# A nanobody on the strands of a Sushi domain

The surface we are looking at belongs to a Sushi domain-containing protein from Haemonchus placei. It is a patch of short strands and adjoining loops, where leucine, isoleucine, tyrosine and methionine side chains lie beside backbone groups available for hydrogen bonding. Every structure and effect here was predicted, with no binding measurements involved.

Here is the target: MGKCSDGREEALPGVCMPLTPPTNGLITYIQAGRQENFEIGTTALLYCMASHAVTGQATVVCSKDGWQPSSGLGTCDPTERQN

And here is the starting nanobody: QVQLQESGGGLVQAGGSLRLSCAASGGTSNILLMAWFRQAPGKAREFAAGILVNNGATDYEDSVKGRFTISRDNAKNTMYLQMNSLKPEDTAVYYCAADSNPYGGSVSDPEAYNYWGKGTQVTVSS

Co-folded model of the target and the binder:
């Protein structure tokens, strides 16, 4: 993931871009209204498929600065017993 | 605050079908994930099927894929499990579970669910 300092523009104020689900993961969103735009306050949640667990963040929230925390949603990694 | 009530369990011959229902009541507005777990005698409670409420995405434990179908009627706050081609190995108490704390996580981890029904017995005879 590249980032552009000073080059980041908010083409649609108050919205965040859709997130790509990780392998073996599903993303759902909590927001009102239509699902094509993710407004400030929208929560994205990561649910990992059976026998996988979240590594990293399971939730992020849309803010003026984009999805927070900026590290984004985590990954879905296979479990053996715990991990 | 959320109450879950299972129904539809019973005795069925191998190869048969049953449809389980789970009615949710109370403060259901924050429920994002619902699932069926099952517990056979002498075994741990295991994930069978789950559904995300807001987009309808589903997941299944491998041994039930193609035979079980989870669905939900959002207007009635009721989840269903259609169980076809039942085998004696499917004999278990089936529990309805819901997550109303929107943290995400693994659909197969029972600790991800904060509301549970009392269970309904399914017995599949050979």
């Amino acid at each position: 993931m590249g980032k552009c300092s000073d080059g980041r523009e908010e083409a649609l104020p108050g919205v965040c871009m859709p997130l790509t689900p990780p392998t073996n993961g599903l993303i759902t969103y909590i927001q009102a209204g239509r699902q094509e735009n993710f407004e400030i306050g929208t929560t994205a949640l990561l649910y990992c498929m059976a026998s996988h667990a979240v590594t990293g963040q399971a939730t992020v929230v849309c803010s003026k600065d984009g999805w927070q925390p900026s590290s984004g949603l985590g990954t879905c990694d296979p479990t053996e017993r715990q991990n | 605050q959320v109450q879950l009530q299972e129904s539809g369990g019973g005795l069925v011959q191998a190869g048969g079908s049953l449809r389980l229902s789970c009615a949710a009541s109370g403060g259901t507005s924050n429920i994002l994930l619902m699932a069926w777990f099952r517990q056979a005698p002498g075994k741990a409670r295991e994930f069978a099927a789950g559904i995300l409420v807001n987009n309808g995405a589903t997941d299944y434990e491998d041994s039930v894929k193609g035979r079980f179908t989870i669905s939900r009627d959002n207007a009635k706050n009721t989840m269903y499990l259609q169980m076809n081609s039942l085998k004696p190995e499917d004999t278990a108490v089936y529990y309805c579970a819901a997550d109303s704390n929107p943290y995400g996580g693994s659909v197969s981890d029972p600790e991800a669910y904060n509301y549970w029904g009392k269970g309904t017995q399914v017995t599949v005879s050979s």

Residues are numbered sequentially along each chain, without an antibody numbering scheme. A script chose the mutations. Each mutant was built on the best design so far, which I will call the reference, and compared with it.

## CDR1 and CDR2 against the strands

Let's begin with L32F, in the binder's CDR1, which was favored by the calculation. The leucine had rested against target I30. Phenylalanine kept that contact and also reached target L45 and Y47, while binder V107 picked up target A50. The broader ring probably covered more of this hydrophobic patch, and the mutant became the reference.

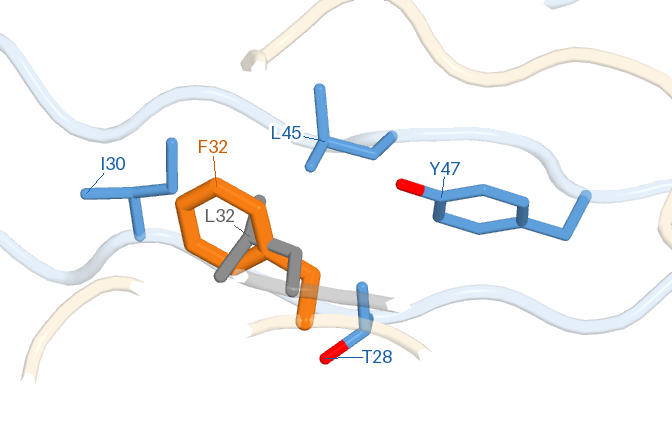
L32F is shown with target T28, I30, L45 and Y47, the old side chain in gray, the new one in orange and the target's residues in blue. Only one of the repeated predictions is pictured each time, with dashes for its possible hydrogen bonds; the text counts only contacts that most of the models share.

Next door, L33W had a negative predicted effect. Leucine had lain against target Y47, and tryptophan added target L26. But binder L52 traded target L26 for T28, and binder N54 and N55 lost their hydrogen bonds to the target backbone at Y29 and I27. The bulky ring seems to have made its new contact at the expense of CDR2.

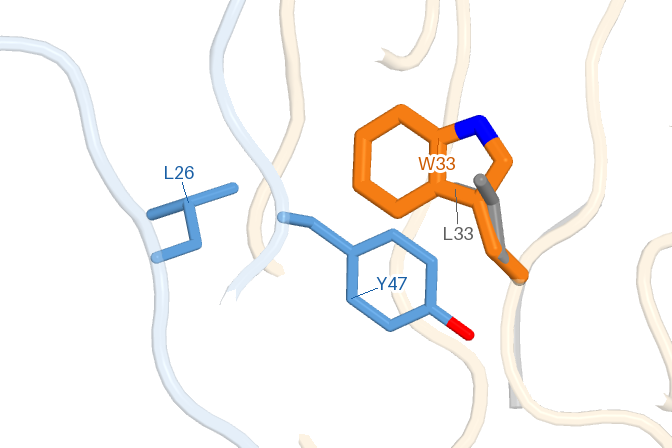
L33W is shown beside target L26 and Y47.

F32A and L33P, made together, were disfavored. Alanine only grazed target T28, L45 and Y47, while proline stayed against Y47. Despite some new contacts elsewhere, binder D99 lost its hydrogen bond to target Y47, and binder V107 its packing against target C48 and A50. Lost bulk or a constrained CDR1 backbone could each have contributed.

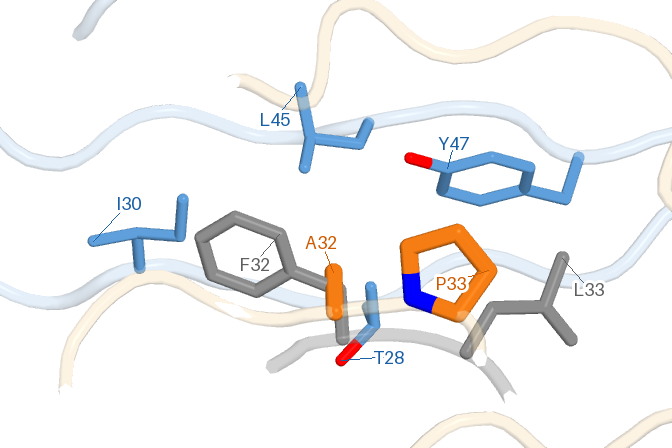
F32A and L33P appear with target T28, I30, L45 and Y47.

For D59F, in CDR2, the predicted effect was negative. Aspartate had touched target M49 and hydrogen-bonded to the backbone of A50. Phenylalanine spread across target L26, Y47, C48 and M49 but could not make that bond, and the packing of binder F32, L52 and V107 shifted. A wider hydrophobic footprint apparently did not repay those changes.

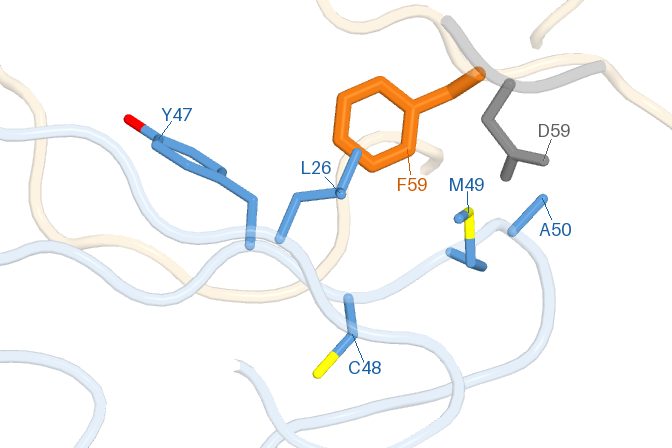
D59F is drawn among target L26, Y47, C48, M49 and A50.

## CDR3 and the strand around target Y47

Moving to CDR3, G104I was strongly disfavored by the calculation. Glycine had made only glancing contact with target L45, L46, Y47, A58 and T59, and with isoleucine the binder could not be placed reliably. Light contact need not mean spare room. Glycine may have suited this spot because it has no side chain and permits unusual backbone angles.

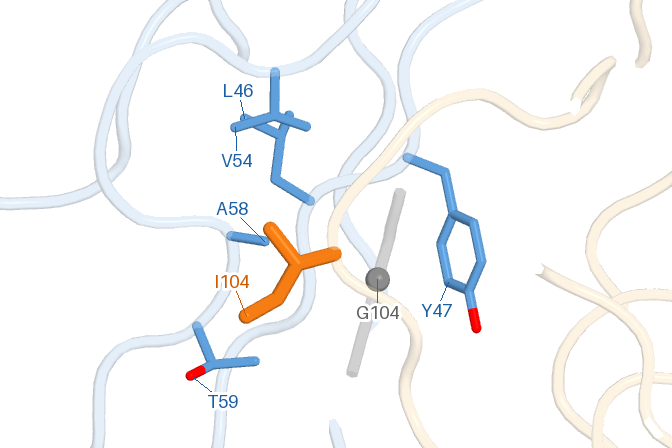
G104I is laid onto the reference pose, near target L46, Y47, V54, A58 and T59.

The pair V107D and S108D had a large negative predicted effect. Valine had nestled against target C48, M49 and A50, its backbone bonded to that of C48, and serine had touched target A50 and bonded to the backbone of S51. The mutant gave no dependable model of the complex. Burying adjacent negative charges on a largely nonpolar patch was plausibly costly, though neither mutation was tested alone.

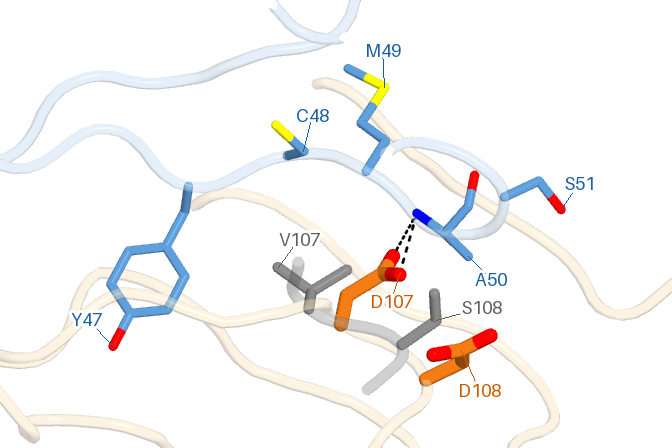
V107D and S108D are shown along target Y47 through S51.

With A112L, further along CDR3, the predicted effect was positive. Alanine had made no lasting contact with the target, whereas leucine reached the target's Y47. The longer nonpolar side chain probably helped bury that ring, and no other contact was given up. This mutant, carrying F32 and L112, became the reference.

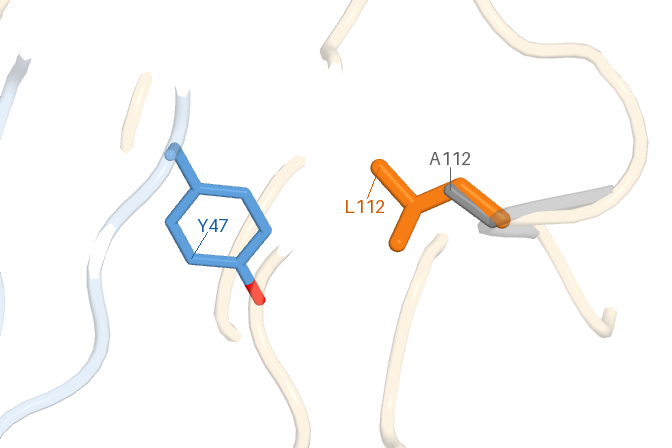
A112L is shown next to target Y47.

The calculation strongly disfavored D99L combined with S106F. Binder D99 had touched and hydrogen-bonded to target Y47, and binder S106 had bonded to the backbone of target H52. Neither new side chain could supply such a bond, and no trustworthy binding arrangement emerged. Lost polar contacts, added bulk or both may have been responsible.

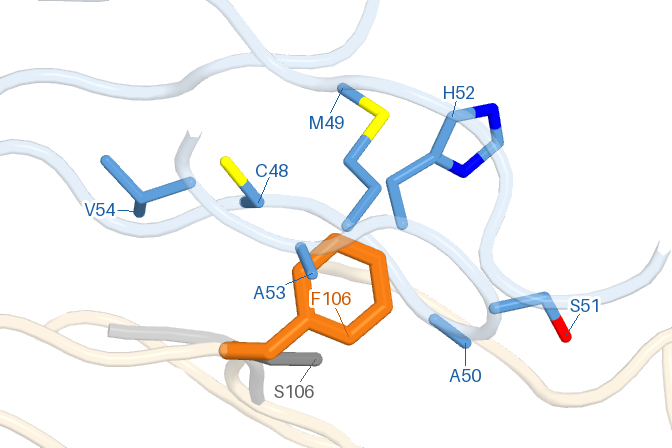
S106F is laid onto the reference pose, beside target C48 through V54.

Y103T came out with a negative predicted effect. Tyrosine and threonine alike only brushed target L45, A58 and T59, so the local contacts explain little. The cost may have been indirect, since binder F32 came away from target L45 and Y47 while binder P102 settled against L45.

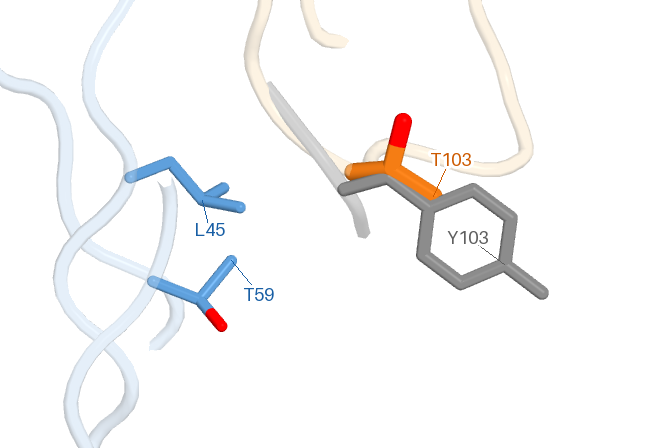
Y103T appears with target L45 and T59.

## Binder positions 57 and 104

A57L in CDR2, together with G104M in CDR3, was heavily disfavored. Alanine had sat against target L26, and glycine had skimmed target L45, L46, Y47 and A58. Afterward the binder's position was uncertain. That echoed G104I, although this mutant alone could not separate its two mutations.

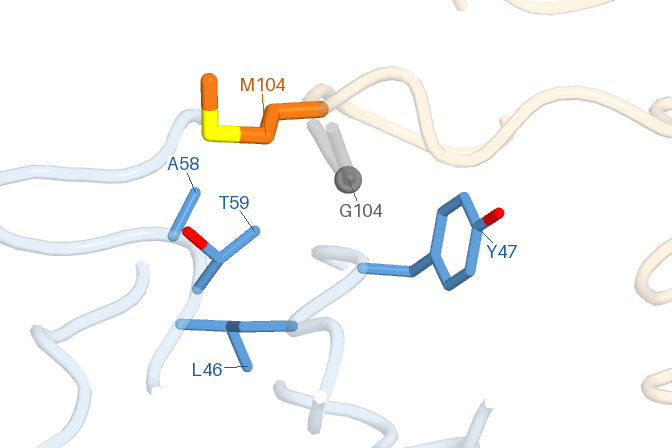
G104M is drawn with target L46, Y47, A58 and T59.

A57L by itself was about neutral in the calculation, and the reference stayed as it was. Leucine met target L26 just as alanine had, with no new partner. This suggests that G104M was what made the preceding pair so costly.

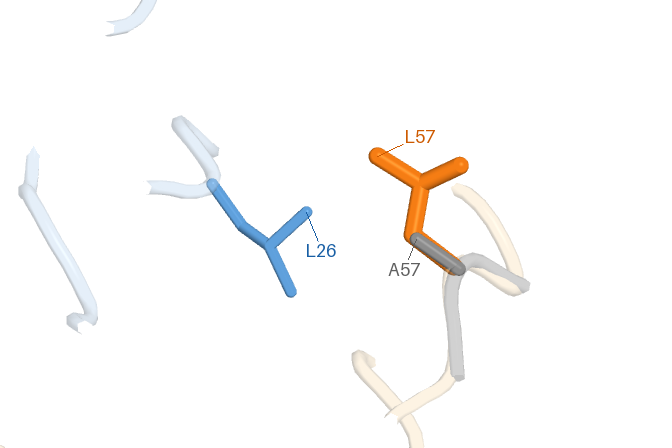
A57L is shown beside target L26.

At the same position, A57R had a negative predicted effect. Arginine also lay against target L26, so the contacts do not account for the difference. Perhaps this hydrophobic neighbor tolerated extra nonpolar bulk more readily than a charge.

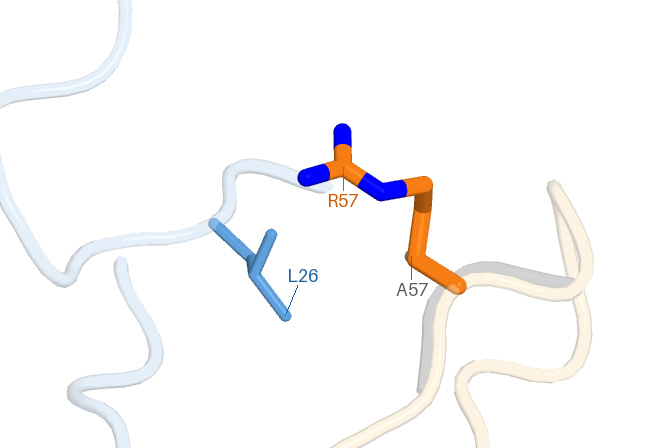
A57R is shown beside target L26.

Back in CDR3, the calculation strongly disfavored G104R. Glycine's light touch on target L45, L46, Y47 and A58 gave way to a complex that could not be modelled with confidence. Branched, flexible and charged replacements had now fared alike, which points to space or backbone shape more than to any particular chemistry.

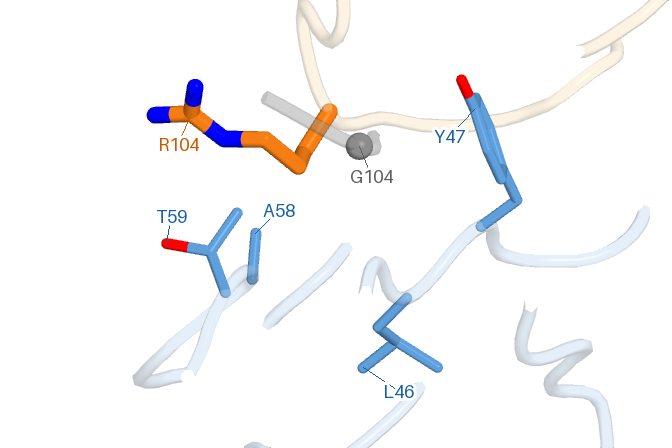
G104R appears among target L46, Y47, A58 and T59.

## The backbone at binder G105

G105A added a methyl group, and its predicted effect was large and negative. Glycine had formed backbone-to-backbone hydrogen bonds with target L46 and C48. Alanine kept the bond to C48 but lost the one to L46. Elsewhere, binder A57 left target L26, and binder P102 met target L45. Even a small side chain seems to have disturbed the close pairing of loop and strand.

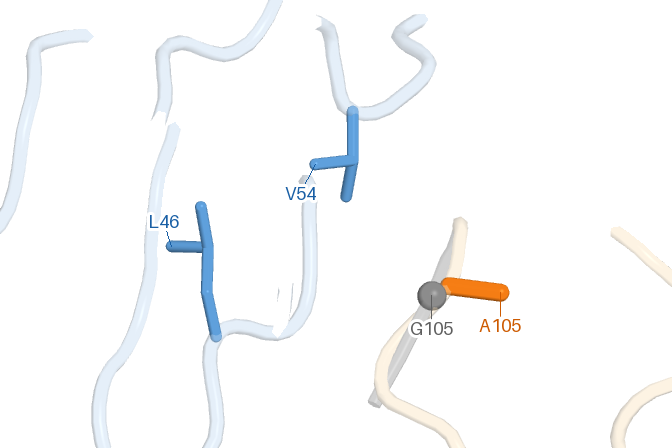
G105A is shown with target L46 and V54.

G105M was also strongly disfavored. Again the backbone bond to target C48 survived and the one to L46 disappeared, with the same shifts at binder A57 and P102. When such different sizes give the same pattern, the likely problem is having a side chain at all.

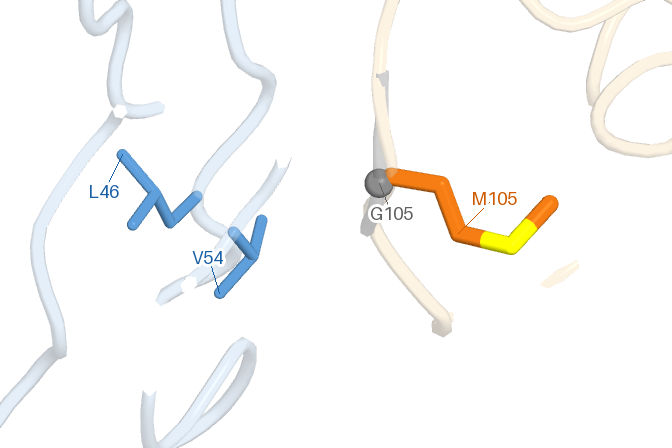
G105M is drawn near target L46 and V54.

For A57M with G105W, the predicted effect was strongly negative. The reference had binder A57 against target L26 and binder G105 bonded to target L46 and C48, but the mutant had no reliable placement. The other replacements of G105 make tryptophan the likelier cause, although A57M was never tested alone.

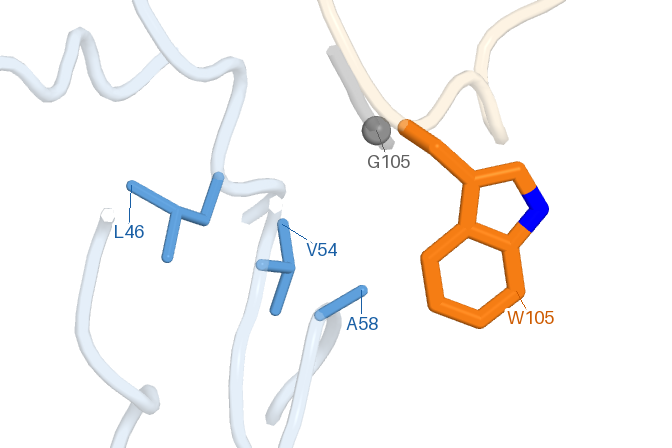
G105W appears with target L46, V54 and A58.

## The patch around target I30 and L45

F32L with Y103E was favored by the calculation and became the reference. The restored leucine touched target I30 and L45, giving up the ring's contact with Y47. Glutamate, like tyrosine before it, only brushed target L45, A58 and T59. These contacts do not explain the gain. Phenylalanine's earlier advantage makes it tempting to credit glutamate, but binder L112 had arrived since, and neither mutation was isolated in this background.

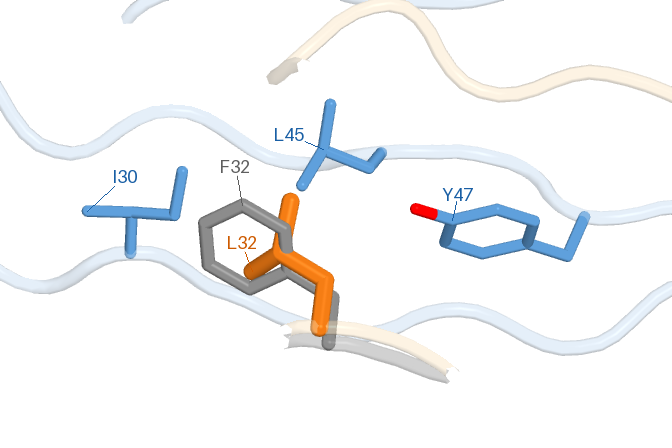
F32L is shown with target I30, L45 and Y47.

L32Y with L33V, both in CDR1, had a large negative predicted effect. Tyrosine kept target I30 and L45 and added Y47, and valine stayed against Y47 as leucine had. However, binder V107 lost its packing against target Y47 and C48. The added hydroxyl or the shorter, branched valine may have unsettled how the loops shared this surface, but the pair cannot tell us which.

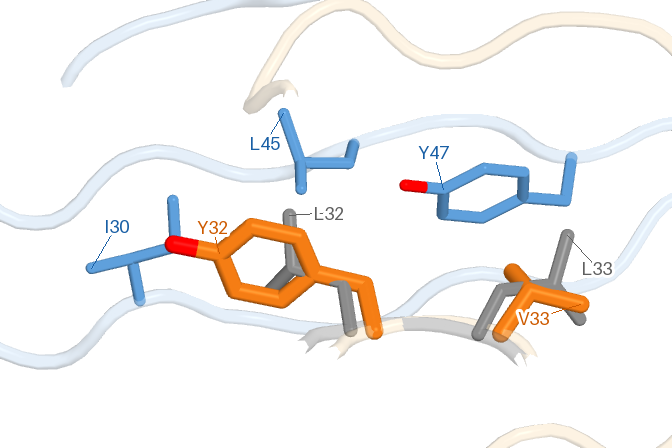
L32Y and L33V are drawn with target I30, L45 and Y47.

## The interface as a whole

The best design was therefore the reference produced by F32L with Y103E, and the calculation favored it strongly over the start. Because binder position 32 had returned to leucine, it differed from the start only by Y103E and A112L. Its interface was predicted with confidence and included a salt bridge from framework E61 to target R81.

Here is its sequence: QVQLQESGGGLVQAGGSLRLSCAASGGTSNILLMAWFRQAPGKAREFAAGILVNNGATDYEDSVKGRFTISRDNAKNTMYLQMNSLKPEDTAVYYCAADSNPEGGSVSDPELYNYWGKGTQVTVSS

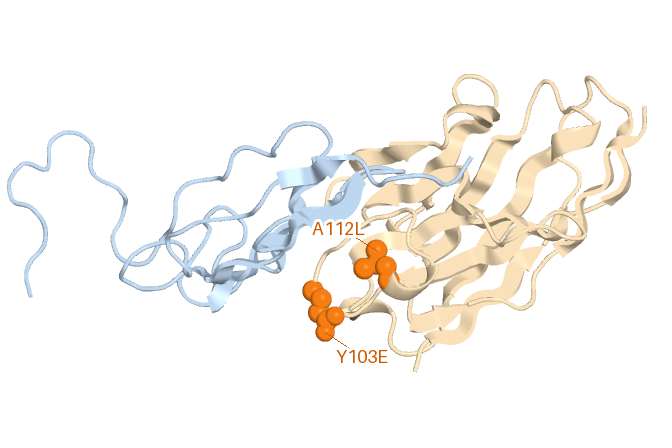
The whole final complex is shown with the target in pale blue, the binder in pale orange, and the side chains from Y103E and A112L as orange spheres.

So what does this target want from a binder? The predictions favored a CDR3 lying close along the target strand, with glycine at binder positions 104 and 105 and backbone hydrogen bonds from G105 and V107. They favored keeping nonpolar V107 against target Y47 through A50, flanked by small, polar S106 and S108, although those side chains were changed only in pairs.

Around target Y47, the favored design had leucines at binder positions 33 and 112 and a hydrogen bond from binder D99. Leucine or phenylalanine at binder position 32 covered target I30 and L45, and glutamate was accommodated at binder position 103. In CDR2, the predictions favored keeping the hydrogen bonds of N54, N55 and D59, with alanine or leucine at position 57 against target L26.

They went against every side chain tried at binder positions 104 and 105, paired aspartates at 107 and 108, arginine at 57, and large aromatic rings at 33 or 59. Added hydrophobic contact was favored where it left the existing hydrogen bonds and the CDR3 packing in place.